# Single edits to a nanobody against a bacterial four helix bundle protein

The target is a bacterial four helix bundle protein.

Target sequence: MNKEDLKRRTKDYALRLIKLVGSLPKTQEGRIVGDQLLRSGTSTAANYRAACRARSKAEFIAKLGTVIEESDESLFWLEIIIESGIMKKELVESLLKETNEIISIMVTTRKSTINNK

Starting nanobody (the binder), numbered sequentially along its chain: QVQLVESGGGLVQPGGSLRLSCAASGFTFNIYVDIWVRQAPGKGPEWIAYIRNSRSRIRDDSTKGRFTISRDNAKNTLYLQMTSLKPEDTALYYCARLVIIKGLKLYRGPGTQVTVSS

All structures and binding outcomes described here are computed predictions, not measurements.

## Round 1: histidine in place of Arg57

The edit puts histidine in place of Arg57, a residue in the binder's CDR2 that forms a salt bridge with target Asp72. Against the target, histidine is predicted to make for a worse binder than the starting design, so Arg57 stays. The variant cannot be placed on the target with confidence. Histidine is shorter than arginine and mostly uncharged at neutral pH, so it is probably a poor partner for the aspartate.

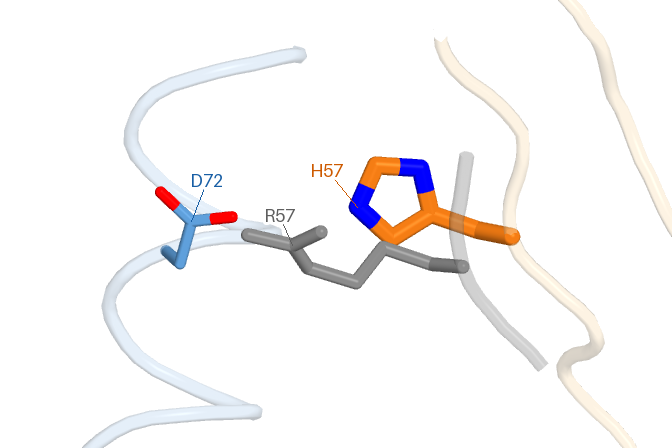
Histidine (orange) in place of binder Arg57 (gray), with target Asp72 (blue). Each close-up shows one of several predicted models, with close polar atoms joined by dashes; the text goes by what most predictions agree on, which may be fewer bonds.

## Round 2: tyrosine in place of Arg52

Binder Arg52, in CDR2, lies against target Phe76 and Ile80 and forms a salt bridge with target Glu83. Relative to the best design so far, tyrosine in its place is predicted to favor complex formation, and the edit is carried forward.

Tyr52 keeps the contacts with Phe76 and Ile80 and meets Glu83 through a hydrogen bond, while binder Val33 loses its packing against Phe76. An aromatic ring may suit this nonpolar patch well enough to outweigh the lost charge pair.

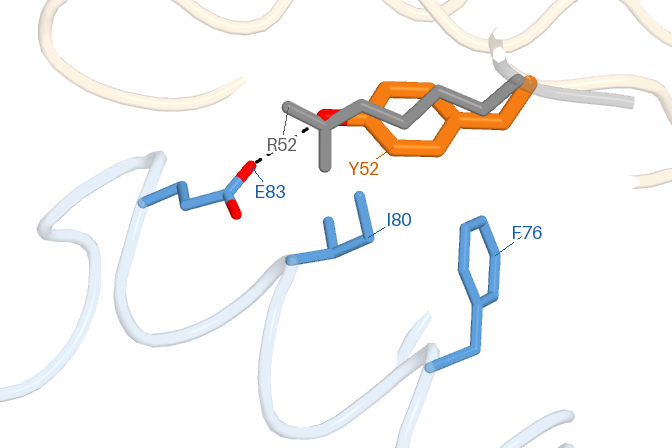
Tyrosine in place of binder Arg52, with target Phe76, Ile80 and Glu83.

## Round 3: isoleucine in place of Val33

Binder Val33, in CDR1, only grazes target Phe76, Trp77 and Ile80. Isoleucine in its place is a large gain for predicted binding and joins Tyr52 in the design.

Ile33 sits snugly against those same target residues. Elsewhere, binder Arg55 gains a salt bridge with target Glu73, and binder Arg57 stops packing against that glutamate. Isoleucine is one carbon larger than valine and similarly branched, so it likely fills a gap over the hydrophobic patch while asking little of the backbone.

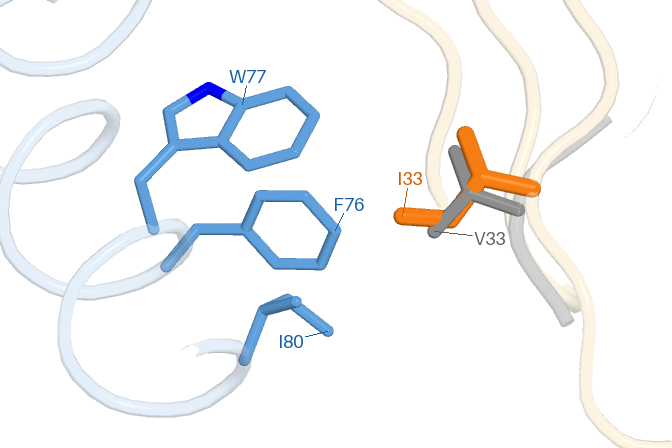
Isoleucine in place of binder Val33, with target Phe76, Trp77 and Ile80.

## Round 4: lysine in place of Leu104

Leu104, in the binder's CDR3, rests against target Glu29, Val33, Ser84 and Ile86. Lysine in its place is expected to make for a far worse binder, and leucine is retained. No reliable bound arrangement emerges for the variant. Although lysine could in principle pair with Glu29, it would also bring a charge up against the target's nonpolar Val33 and Ile86, which plausibly costs more than such a pair returns.

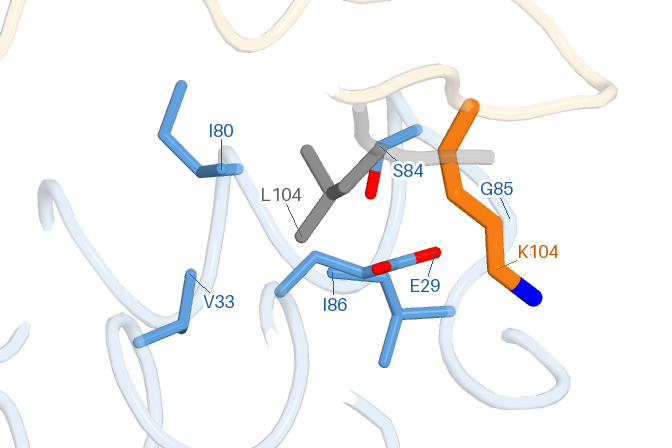
Lysine in place of binder Leu104, with target Glu29, Val33, Ile80, Ser84, Gly85 and Ile86.

## Round 5: arginine in place of Ile101

Binder Ile101, in CDR3, has no consistent contact with the target. Relative to the best design so far, arginine in its place seems to leave modelled complex formation essentially unaffected, and it is not adopted. Arg101 finds no lasting partner either. The side chain appears to lie outside the interface, which would explain why exchanging a hydrophobic group for a charged one matters so little.

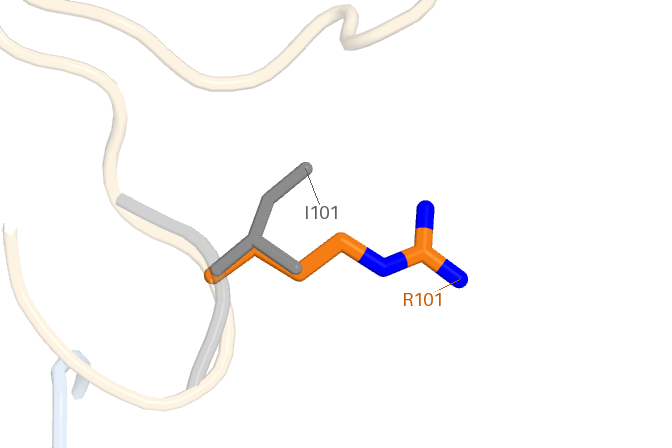
Arginine in place of binder Ile101, with no target residue near enough to be drawn.

## Round 6: asparagine in place of Ile31

Ile31, in the binder's CDR1, does not engage the target in any sustained way. Asparagine in its place is a computed gain for binding, and it is carried forward with Ile33 and Tyr52. Asn31 forms a hydrogen bond with target Glu83. The likely benefit is that its amide can donate to the carboxylate beside the hydrophobic patch, which the hydrocarbon side chain of isoleucine cannot do.

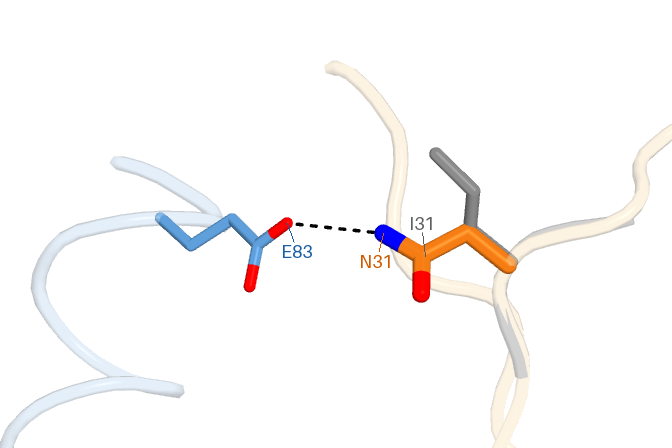
Asparagine in place of binder Ile31, with target Glu83.

## Round 7: valine in place of Ile33

Binder Ile33 packs against target Phe76, Trp77 and Ile80, and valine in its place restores the starting CDR1 residue. Against the target, this makes for a worse binder in the prediction, so Ile33 stays.

Binder Val33 merely brushes Phe76 and Trp77 and no longer reaches Ile80. Target Arg39 loses its backbone hydrogen bond with binder Arg59 and its salt bridge with binder Asp61, while binder Arg57 gains packing against target Glu73. The extra carbon of isoleucine apparently still matters with Asn31 present.

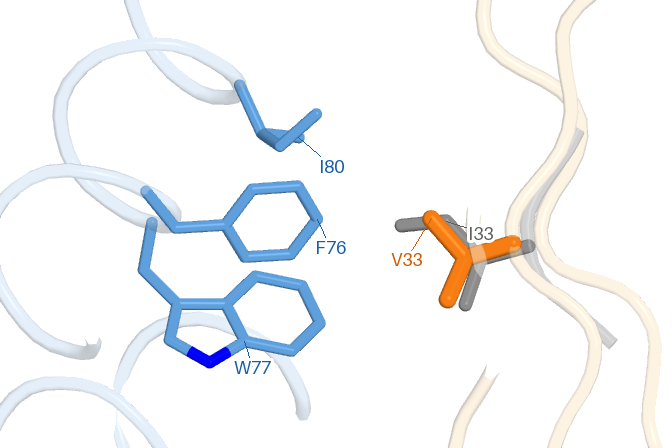
Valine in place of binder Ile33, with target Phe76, Trp77 and Ile80.

## Round 8: isoleucine in place of Tyr52

In the best design so far, Tyr52 of the binder's CDR2 leans on target Phe76. Isoleucine in its place is predicted to strongly disfavor complex formation, and tyrosine is kept.

Ile52 still contacts Phe76, and binder Leu104 gains contact with target Ile80. However, binder Asn31 loses its hydrogen bond to target Glu83, binder Tyr50 its packing against Phe76, and binder Arg55 its salt bridge with target Glu73. Hydrophobicity alone thus seems insufficient here, and the flat ring may help hold neighboring side chains in position.

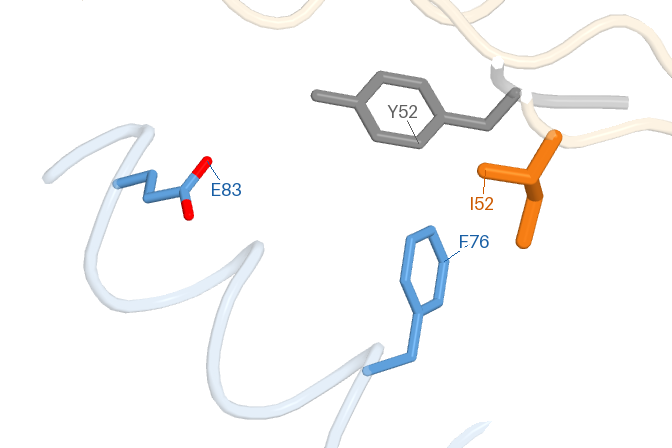
Isoleucine in place of binder Tyr52, with target Phe76 and Glu83.

## Round 9: arginine in place of Lys105

Binder Lys105, in CDR3, makes only glancing contact with target Glu29. Arginine in its place is predicted to be roughly binding-neutral and is not carried forward. Arg105 is just as marginal a partner for Glu29, and the salt bridge between binder Asp61 and target Arg39 disappears without evident cost. One long, positive side chain probably serves as well as another at this edge of the interface.

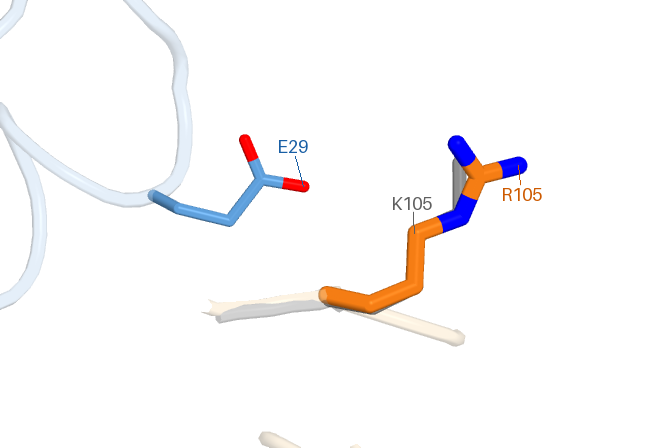
Arginine in place of binder Lys105, with target Glu29.

## Round 10: proline in place of Lys102

Binder Lys102, also in CDR3, just reaches target Ser84. Proline in its place makes for an essentially unchanged binder in the computation, and lysine remains. Pro102 has the same faint contact, and binder Asp61 again loses its salt bridge with target Arg39. The loop appears to tolerate proline's restricted backbone here, and the lysine charge seems to contribute little.

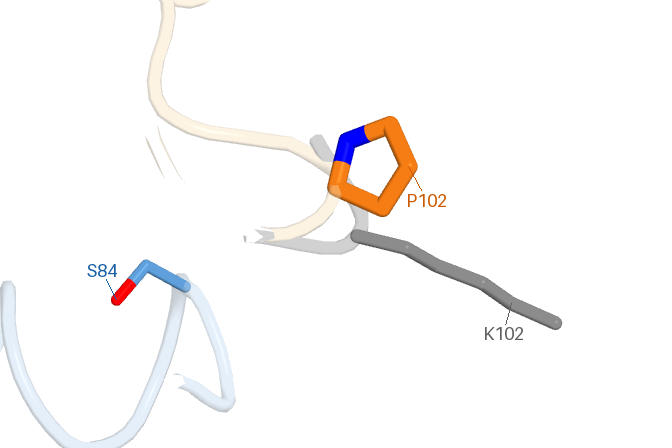
Proline in place of binder Lys102, with target Ser84.

## Round 11: glutamate in place of Tyr50

Tyr50, in the binder's CDR2, hydrogen-bonds to target Glu73 and packs against target Glu73, Phe76 and Trp77. Relative to the best design so far, glutamate in its place is expected to strongly disfavor complex formation, so Tyr50 stays.

Glu50 sets a negative charge near Glu73 and retains none of the ring's contacts. Binder Arg57 now lies against Glu73 and near the like charge of target Arg39. Binder Asn31 loses its hydrogen bond to target Glu83, and binder Arg59 loses its backbone hydrogen bond with Arg39 and its salt bridge with target Glu70. Both repulsion and lost packing may contribute.

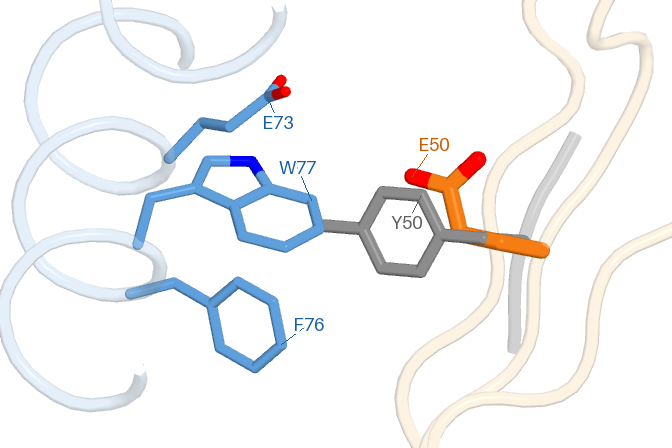
Glutamate in place of binder Tyr50, with target Glu73, Phe76 and Trp77.

## Round 12: aspartate in place of Ile33

This round puts aspartate in place of binder Ile33, the CDR1 residue seated on target Phe76, Trp77 and Ile80. The edit is a large loss for predicted binding and is discarded. The modelled complex is too uncertain to assign new contacts. A short carboxylate would probably have to shed water against this nonpolar surface while supplying little of isoleucine's packing.

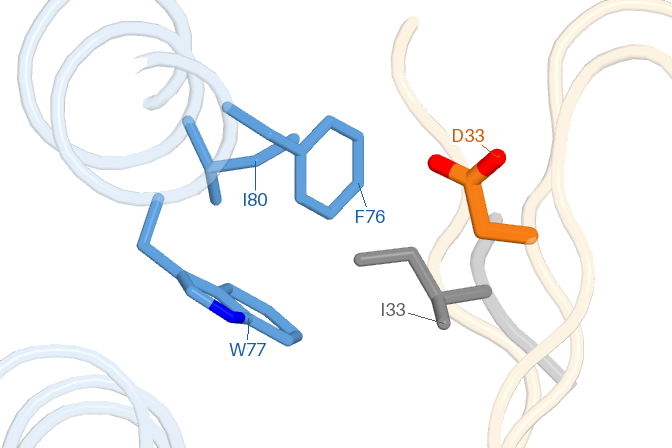
Aspartate in place of binder Ile33, with target Phe76, Trp77 and Ile80.

## Round 13: leucine in place of Tyr50

Binder Tyr50 lays its ring against target Glu73, Phe76 and Trp77 and hydrogen-bonds to the glutamate. Leucine at this CDR2 position is predicted to make for a far worse binder, and tyrosine is retained.

Leu50 holds no persistent contact with the target. Binder Asn31 also loses its hydrogen bond to target Glu83, binder Ile33 its packing against Phe76, and the binder's framework Trp47 its packing against target Ile32. Since uncharged leucine fares badly just as glutamate does, the common cause is likely the missing tyrosine, although the roles of its ring and hydroxyl are not separated.

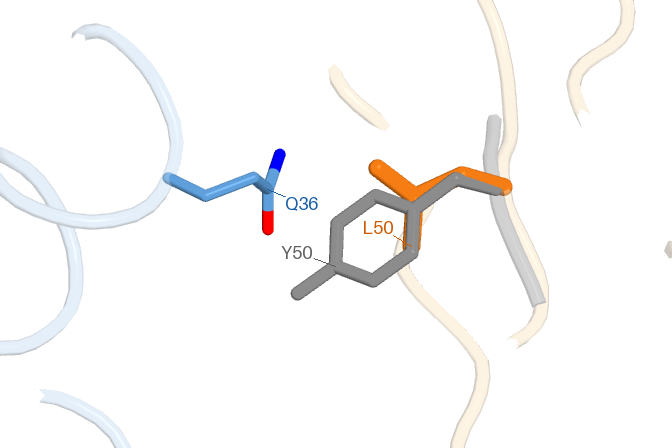
Leucine in place of binder Tyr50, with the old binder laid onto the new pose and target Gln36 drawn.

## Round 14: glutamate in place of Arg55

Binder Arg55, in CDR2, forms salt bridges with target Asp72 and Glu73 and lies along target Phe76. Glutamate in its place seems to disfavor modelled complex formation, so arginine stays.

Glu55 has no stable partner on the target. Binder Arg57 exchanges its salt bridge with Glu73 for packing, and target Arg39 loses its backbone hydrogen bond with binder Arg59 and its salt bridge with binder Asp61. A new hydrogen bond from binder Tyr50 to target Trp77 appears not to compensate. This acidic stretch of helix probably calls for a positive side chain.

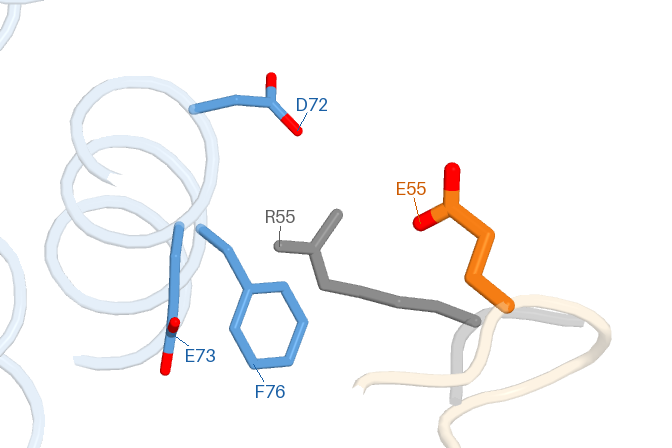
Glutamate in place of binder Arg55, with target Asp72, Glu73 and Phe76.

## Round 15: asparagine in place of Leu98

Leu98, in the binder's CDR3, rests on target Glu29. Asparagine in its place is a large computed loss for binding and is not kept. The variant yields no trustworthy placement on the target, and leucine's modest contact does not explain so large an effect. One possibility is that its nonpolar side chain also supports the shape of CDR3.

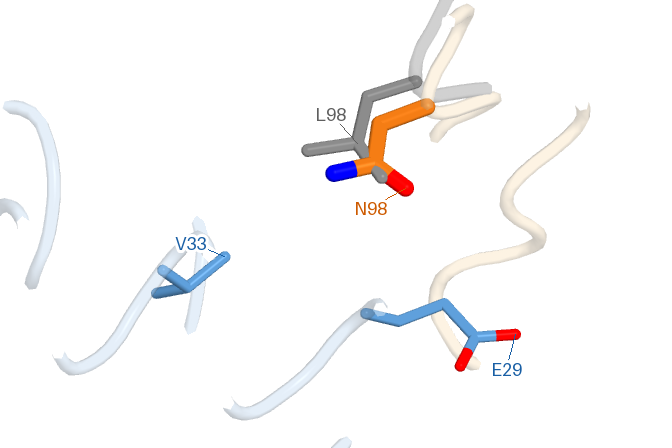
Asparagine in place of binder Leu98, with target Glu29 and Val33.

## Round 16: arginine in place of Tyr52

Binder Tyr52 contacts target Phe76, and arginine in its place restores the starting CDR2 residue. Against the target, the edit is expected to make for a far worse binder, so Tyr52 remains.

Arg52 packs against target Phe76 and Ile80 and recovers its salt bridge with target Glu83. Binder Arg57 gains a salt bridge with target Glu70 and packing against target Glu73. Meanwhile, binder Asn31, Asp61 and Leu98 lose their contacts with target Glu83, Arg39 and Glu29, respectively. Arginine may compete with Asn31 for Glu83, which could explain why the difference is larger than in round 2.

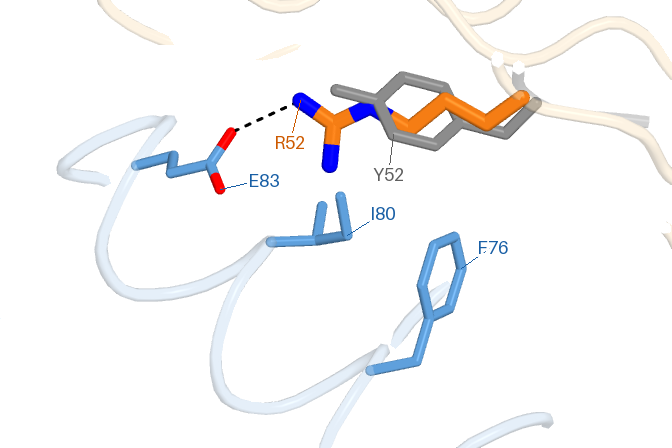
Arginine in place of binder Tyr52, with target Phe76, Ile80 and Glu83.

## Round 17: proline in place of Ile33

The edit puts proline in place of binder Ile33, where CDR1 meets target Phe76, Trp77 and Ile80. Relative to the best design so far, it is predicted to strongly disfavor complex formation, and isoleucine is kept. How the variant would sit on the target is unresolved. Proline is nonpolar but lacks both isoleucine's reach and a backbone amide hydrogen, so it may underfill the patch and distort the local backbone.

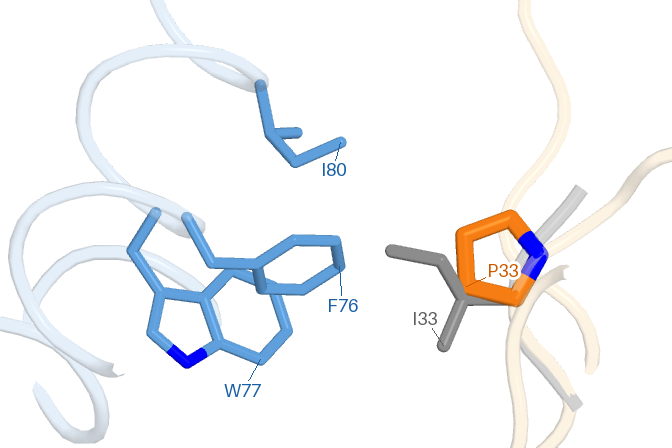
Proline in place of binder Ile33, with the variant laid onto the earlier design's pose beside target Phe76, Trp77 and Ile80.

## The resulting design

The best design overall comes from round 6 and carries asparagine in place of Ile31, isoleucine in place of Val33 and tyrosine in place of Arg52. It is predicted to bind far better than the starting nanobody, and its interface is modelled with confidence.

Final sequence: QVQLVESGGGLVQPGGSLRLSCAASGFTFNNYIDIWVRQAPGKGPEWIAYIYNSRSRIRDDSTKGRFTISRDNAKNTLYLQMTSLKPEDTALYYCARLVIIKGLKLYRGPGTQVTVSS

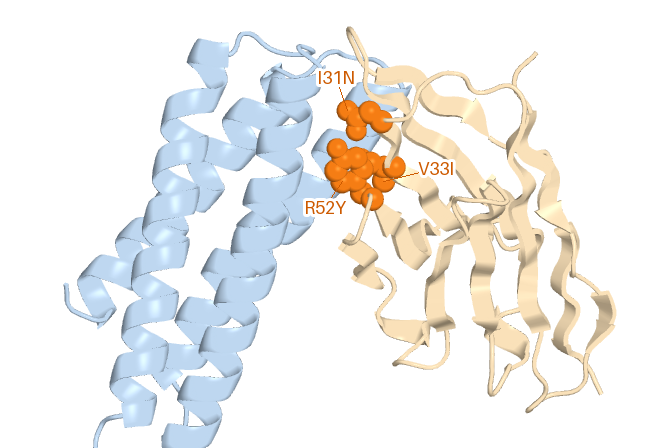
The whole final complex, with the target in pale blue, the binder in pale orange and the side chains that differ from the start as orange spheres.

## What the target wants from a binder

The predictions favor close packing over target Phe76, Trp77 and Ile80, supplied by isoleucine at binder position 33 and tyrosines at 50 and 52. Around that patch, they favor a hydrogen bond donor such as asparagine at binder position 31 for target Glu83, and arginines at 55 and 57 for target Asp72 and Glu73. In CDR3, they favor leucines at 98 and 104, near target Glu29. Binder Trp47, Arg59, Asp61, Ile100, Gly103 and Leu106 also contact the target, but their preferences are untested. The edits tried at binder positions 101, 102 and 105 make little predicted difference.

On the binder, the predictions argue against a smaller or charged residue at 33, a nonaromatic residue at 50 or 52, loss of the positive charge at 55 or 57, and a polar or charged replacement for Leu98 or Leu104.